Student: A phenylalanine on one helix of our target, the YfcL protein from Marinomonas, meets three side chains of the starting nanobody. How should I judge substitutions in and around that site?

The target: MTLNFSERADQLTDQLRIIEHESHDSDELFYCAYILGLLGLHSSVEGDGSLTFDQYFYNELQATISAENLTEEDRAAINTLWKKVTT

The starting nanobody: QVQLQESGGGLVQAGGSLRLSCTTSGFTSDIRVMSWFRQAPGEEREFVGAILWSNGRTYYADSVKGRFTISRDNAKNTFYLQMNSLKTEDTAVYYCAAGYYASKTASAYKYWGQGTQVTVSS

The predicted pose of the binder on its target:
Amino acid sequence: MTLNFSERADQLTDQLRIIEHESHDSDELFYCAYILGLLGLHSSVEGDGSLTFDQYFYNELQATISAENLTEEDRAAINTLWKKVTT
Amino acid sequence: QVQLQESGGGLVQAGGSLRLSCTTSGFTSDIRVMSWFRQAPGEEREFVGAILWSNGRTYYADSVKGRFTISRDNAKNTFYLQMNSLKTEDTAVYYCAAGYYASKTASAYKYWGQGTQVTVSS
């Protein structure tokens, strides 16, 4: 079953909110909030069929990470959390 | 017309406490995080802590964890930084900031206050 962009964004948002509510790790909570906020910014984009939402959003996530002065630890942790919710 | 205004800065002795306020107005529903940053003379702005608007959860830099607390009062459109056990290295201009997603990086935040000076004497 292939979800459209808004449906997939909602599904990922729901998974991240569960992780956020259940987490006892303050760093994980911050990384959840990082991705959740960006999902909110990008969830209204309509796909043209060339990419899945996950491919589109991953590209946007990497562009945001590249534009920010994040430590290697923070960058790796954000990407690990993204991989956790998409696989 | 998003506006942020800090207040409550001043001179305090080491070991003392101080509460900063950030009064907000004009917020849109897409603003999701409020943060405190600080800047000592000759240094870059340093992340202090954040509060997530949706669930009220907070996150702090290691250097202030256990000593500083962020809270909010939605009825007054104000959020606070309670600073306890102050050290001379906490001396800085403190800024409140608002943005669309959580970040430790100052450039990620769209809206900024003017800053309030905190000076901790020994």

Tutor: Compare each step with the template, the best design so far. Every structure and effect here is predicted, with no binding measurements behind it. Numbering runs sequentially along each chain, not by an antibody scheme, making that phenylalanine target F30.

Student: Is Y101->F, in the binder's CDR3 loop, favourable or unfavourable for binding?

Tutor: Unfavourable, as predicted. Binder Y101 lies against target Y34, G37, L38, T64 and E68, and hydrogen-bonds to E68. Phenylalanine lacks the hydroxyl for that bond, a plausible cause, though the variant has no reliable pose to inspect.

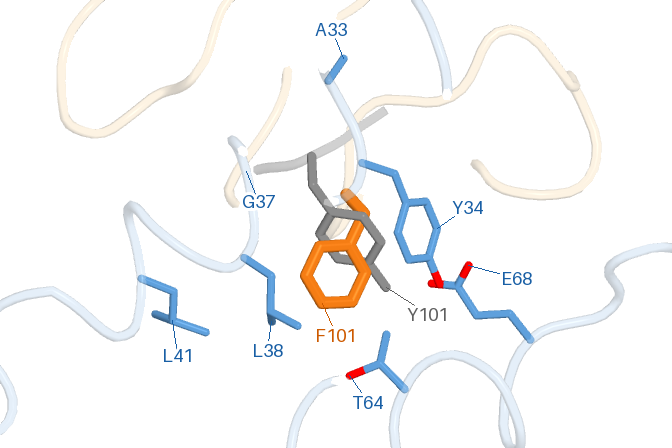
Y101->F, with the old side chain gray, the new one orange, and target residues including Y34 and E68 blue. Here and below, any dashes link polar atoms that lie close in one sampled model; the discussion ignores those that don't recur across predictions.

Student: Does A102->Y, next along CDR3, weaken or strengthen the grip?

Tutor: It weakens the predicted grip. The alanine's methyl group fits against target F30 and A33, whereas the tyrosine variant cannot be placed with confidence. There is probably too little room for a ring.

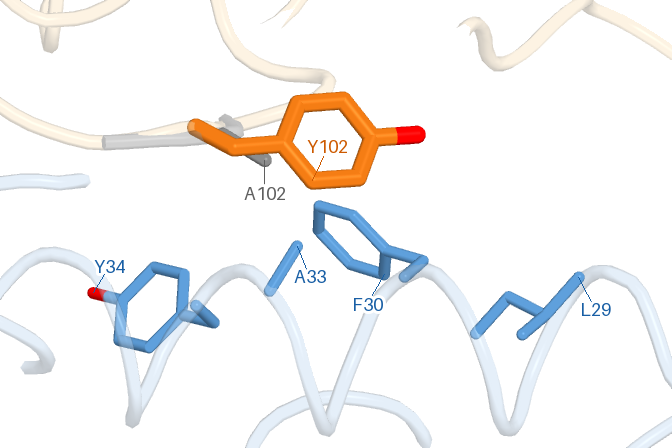
A102->Y beside target L29, F30, A33 and Y34.

Student: R32->I in CDR1: gain, loss or wash?

Tutor: A predicted gain, and this becomes the template. The arginine sits near target R17, positive beside positive. Isoleucine rests on target A33, so it likely replaces repulsion with nonpolar packing. Binder L52, Y59 and Y101 also pick up contacts with target L29, D27 and L41, respectively.

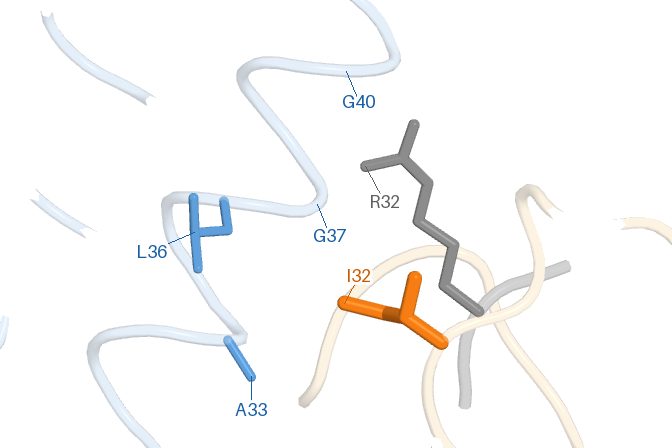
R32->I beside target A33, L36, G37 and G40.

Student: Suppose I claim that S103->R, in CDR3, beats the template. Do you agree?

Tutor: I disagree; it is predicted to bind far worse. The serine touches target Y34 and hydrogen-bonds to E68. Arginine might seem a natural partner for that glutamate, but no dependable pose emerges, perhaps because it is too long.

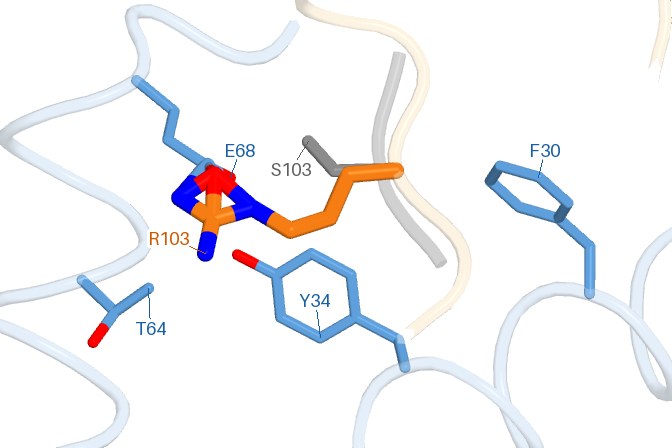
S103->R beside target F30, Y34, T64 and E68.

Student: With I32 in place, does Y101->F hurt or help?

Tutor: It hurts predicted binding badly. The tyrosine, now also reaching target L41, still bonds to E68, while the phenylalanine variant again lacks a trustworthy placement. That suggests the ring needs its hydrogen-bond donor.

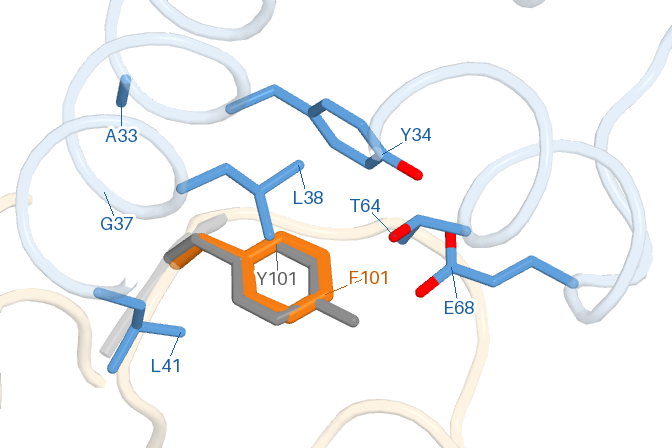
Y101->F among target Y34, L38, L41, T64 and E68.

Student: Is Y59->M, in CDR2, an improvement?

Tutor: No, a computed regression. Tyrosine contacts target D27 and F30; methionine keeps only F30, and binder K104 stops packing against target D74. A broad, rigid ring probably covers this surface better than a flexible chain.

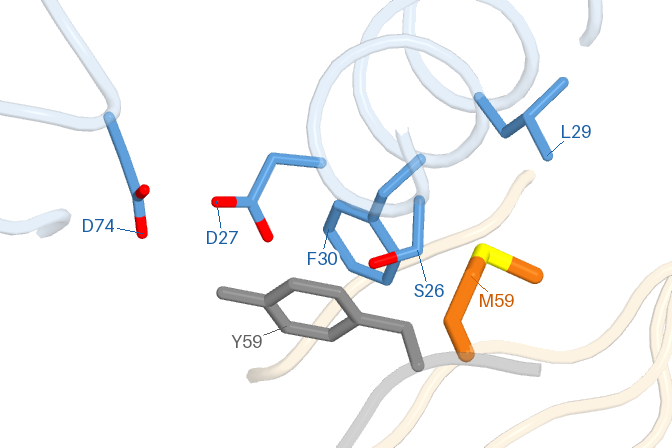
Y59->M near target D27, F30 and D74.

Student: Would you call K104->M, in CDR3, favourable or unfavourable?

Tutor: Strongly unfavourable in the prediction. Lysine lies against target F30 and D74 and forms a salt bridge with the latter. Methionine offers a similar reach without the charge, and its variant has no convincing pose. Losing the bridge is the likely cost.

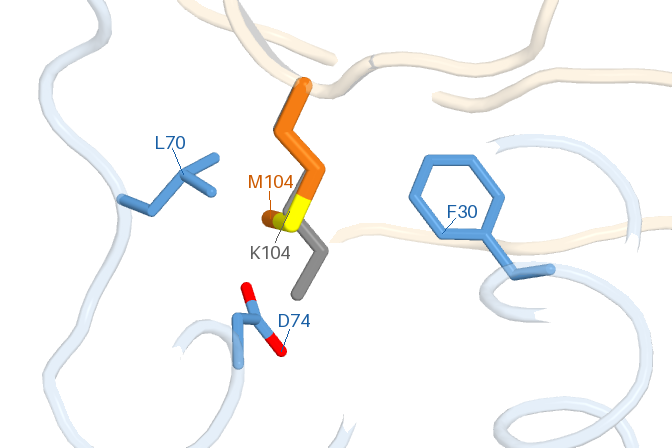
K104->M, overlaid on the earlier design's pose, with target F30, L70 and D74.

Student: Does A102->S loosen or tighten the binder's hold?

Tutor: It tightens the modelled hold, so S102 joins the template. Serine preserves alanine's contacts with target F30 and A33 and adds hydrogen bonds to the backbone of F30 and Y34. It appears small enough to fit while offering the helix a polar partner.

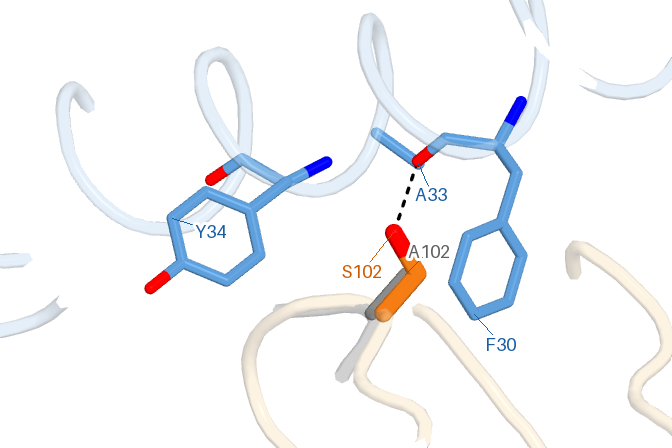
A102->S beside target F30, A33 and Y34.

Student: And S102->P at the same spot: gain, loss or wash?

Tutor: A large predicted loss. Proline touches target F30, A33 and Y34, but has neither a hydroxyl nor a backbone NH, and serine's hydrogen bonds vanish. Binder I32, framework F47 and L52 also lose contacts with target A33, F30 and L29, respectively, so the rigid ring may unsettle the wider fit.

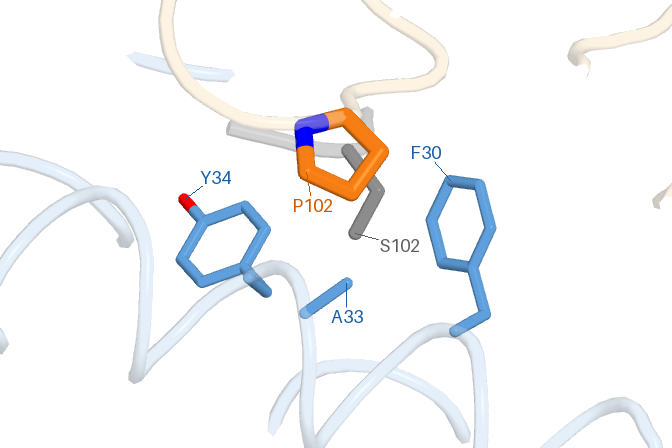
S102->P with target F30, A33 and Y34.

Student: Here is a claim: Y100->R, in CDR3, makes a better binder. Agree or disagree?

Tutor: Disagree; computed binding is far worse. Both side chains contact target L41, so the contacts alone don't explain it. An aromatic ring may simply suit that leucine better than a charged group does.

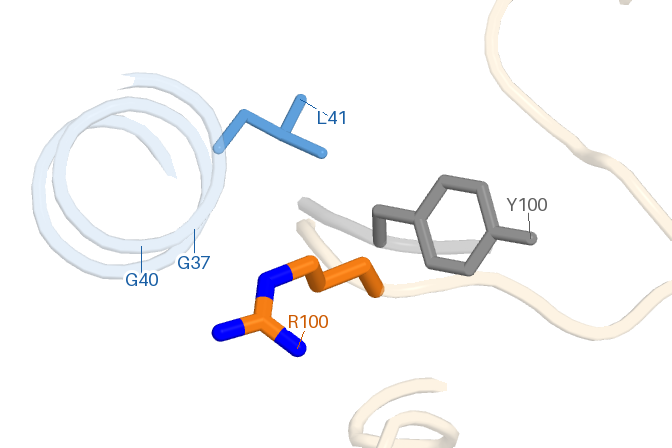
Y100->R beside target G37, G40 and L41.

Student: Tell me whether S103->D hurts or helps.

Tutor: It is predicted to hurt severely. Serine hydrogen-bonds to target E68, whereas aspartate would bring a negative charge toward that glutamate. Repulsion is only an inference, since the variant's placement is uncertain.

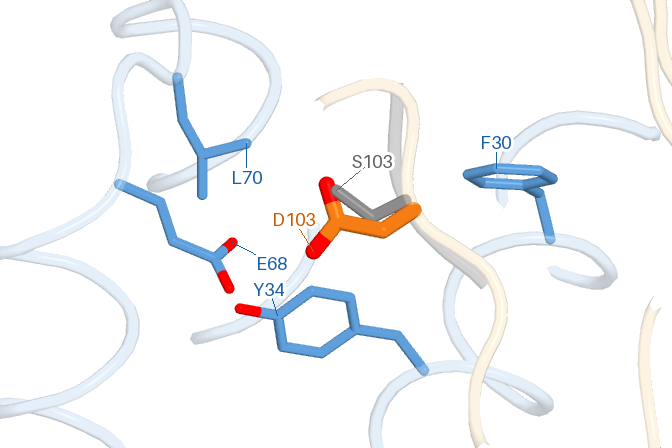
S103->D near target F30, Y34, E68 and L70.

Student: Does the longer acid, S103->E, improve on the template?

Tutor: No, it is a large predicted regression, again without a reliable pose. Glutamate cannot ordinarily donate serine's hydrogen bond to target E68. Since both charges fare badly here, size may matter too.

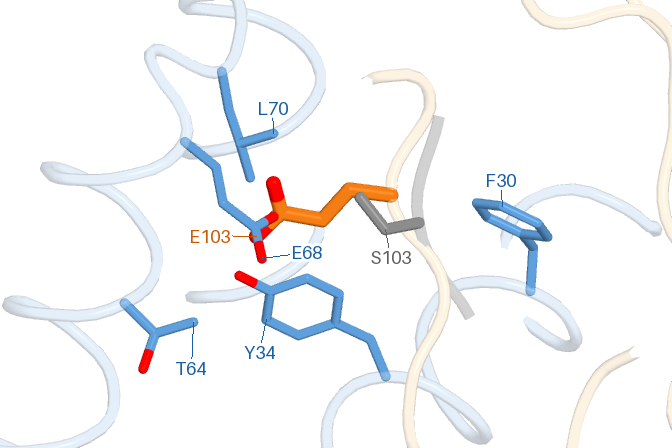
S103->E, overlaid on the earlier design's pose, with target Y34, T64, E68 and L70.

Student: Over in CDR2, is N55->R favourable or unfavourable?

Tutor: Favourable by prediction, and the template takes it up. Asparagine hydrogen-bonds to target E20. Arginine bonds to the backbone of E20 and H21 and leans on H21. Its length and several donors probably help it reach the carbonyls near this helix end.

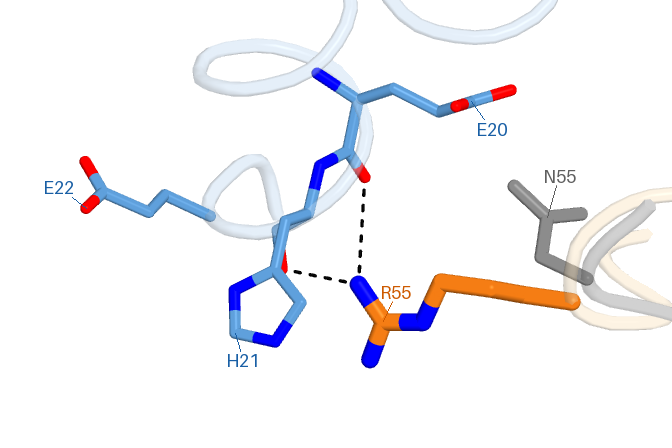
N55->R beside target E20, H21 and E22.

Student: Does R57->S, in the same loop, weaken or strengthen binding?

Tutor: It strengthens predicted binding and is carried forward. Serine gives up arginine's hydrogen bond to the backbone of target S23 but still touches L29. Binder R55 takes over the S23 bond, while binder S54 and S103 gain contacts with target E20 and Y34, respectively. Removing one of two nearby arginines may let the loop settle.

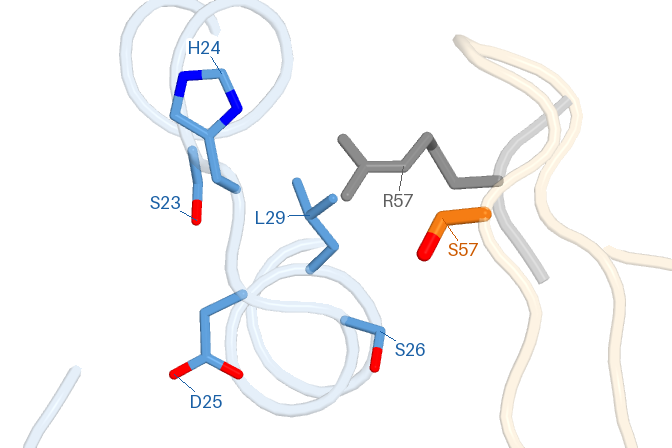
R57->S near target S23, H24, S26 and L29.

Student: A quick check on S103->Y: gain, loss or wash?

Tutor: A heavy computed loss. Tyrosine keeps target Y34, reaches L70 and D74, and trades serine's hydrogen bond with E68 for one with D74. Binder T105 and S107 gain bonds to target E68, and binder L52 meets target F30. However, T105 loses its bond to the E68 backbone, and binder S54 and S57 come away from target E20 and L29. The bulky ring seems to force a rearrangement that costs more than it returns.

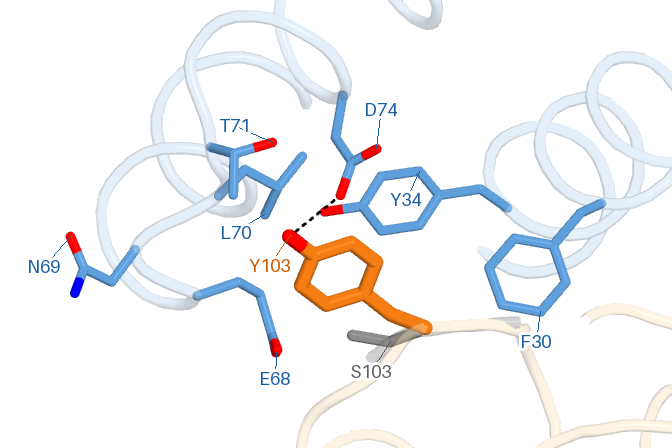
S103->Y among target Y34, E68, L70 and D74.

Student: Would you agree that I32->L, in CDR1, outdoes the template?

Tutor: I would not; the two are predicted to be about equal, so I32 stays. Isoleucine sits against target A33, while leucine only grazes A33, L36 and G37. Perhaps removing arginine matters more here than the exact packing.

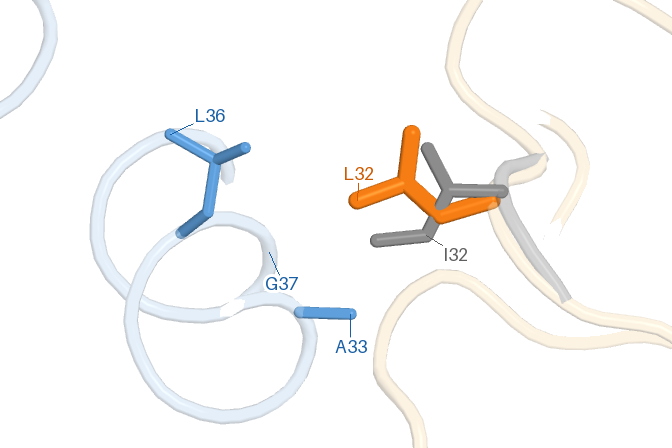
I32->L beside target A33, L36 and G37.

Student: On the current template, does Y100->R hurt or help?

Tutor: It again hurts modelled binding greatly. Tyrosine still rests on target L41, and in this step the arginine variant cannot be positioned with any certainty. That fits a preference for an uncharged ring there.

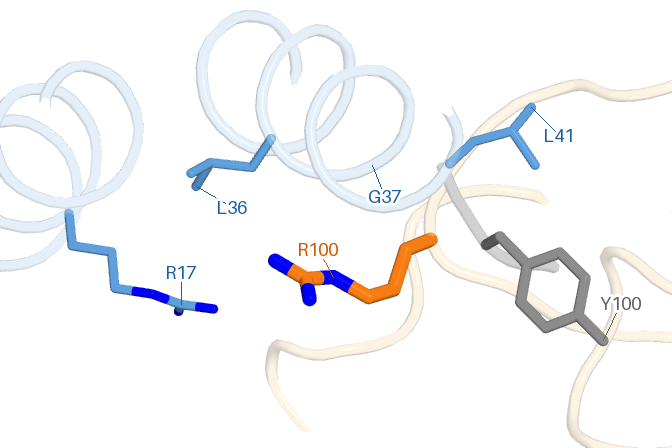
Y100->R with target R17, L36, G37 and L41.

Student: Does Y101->W represent an improvement?

Tutor: No, a predicted regression. Tryptophan retains the hydrogen bond to target E68 and most of tyrosine's contacts, but no longer packs against E68. Binder S54 also loses target E20, and binder S103 loses target Y34. A donor alone seems insufficient; the ring's size and shape probably count too.

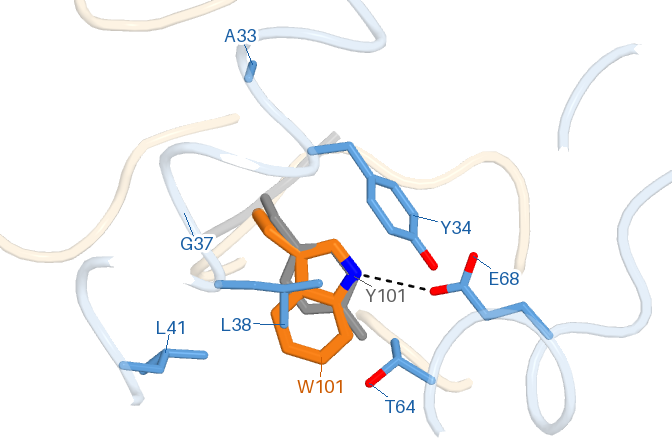
Y101->W among target Y34, G37, L38, L41, T64 and E68.

Student: Is the CDR2 substitution R55->K favourable or unfavourable?

Tutor: Neither; it looks neutral in the prediction, and R55 stays. Both residues bond to the backbone of target E20 and S23. Lysine adds a bond to the H21 backbone and lies against E20 instead of H21, while binder S54 loses its E20 contact. Either long, positive donor appears to serve.

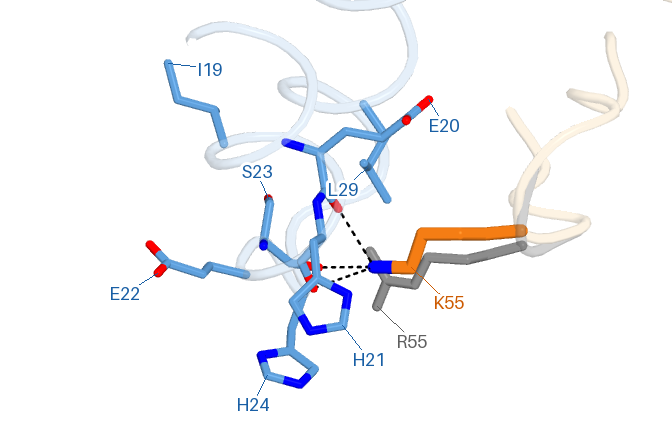
R55->K beside target E20, H21, E22 and S23.

Student: Which design comes out best overall?

Tutor: The one carrying R32->I, N55->R, R57->S and A102->S. It is predicted to bind far better than the starting nanobody, with a confidently modelled interface.

Its sequence: QVQLQESGGGLVQAGGSLRLSCTTSGFTSDIIVMSWFRQAPGEEREFVGAILWSRGSTYYADSVKGRFTISRDNAKNTFYLQMNSLKTEDTAVYYCAAGYYSSKTASAYKYWGQGTQVTVSS

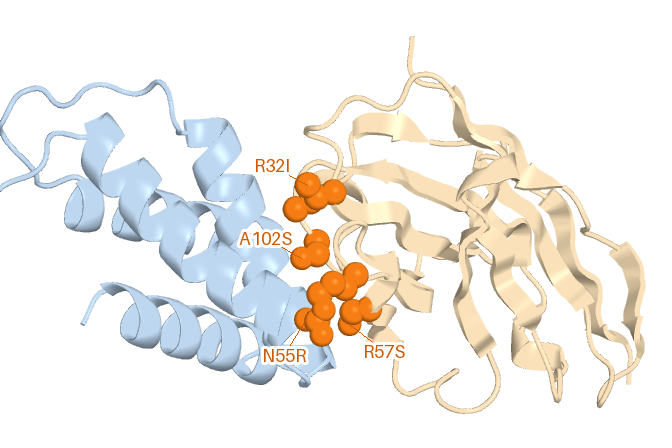
The whole final complex, with the target pale blue, the binder pale orange, and side chains that differ from the start as orange spheres.

Student: So what does this target want from a binder?

Tutor: The predictions favour a closely fitted CDR3. Binder Y100 covers target L41, and Y101 spreads across the patch around target Y34 and L38 while bonding to E68. Small hydroxyl side chains suit binder positions 102 and 103, bonding to the helix backbone and to target E68, respectively. Binder K104 supplies a positive charge for target D74 and, with aromatic Y59, helps surround target F30.

Elsewhere on the binder, they favour an aliphatic residue at 32, a long, positive donor at 55 for the backbone around target E20 to S23, and, alongside R55, serine over arginine at 57.

They argue against arginine at 32 or 100, methionine at 59 or 104, phenylalanine or tryptophan at 101, tyrosine or proline at 102, and charged or bulky side chains at 103.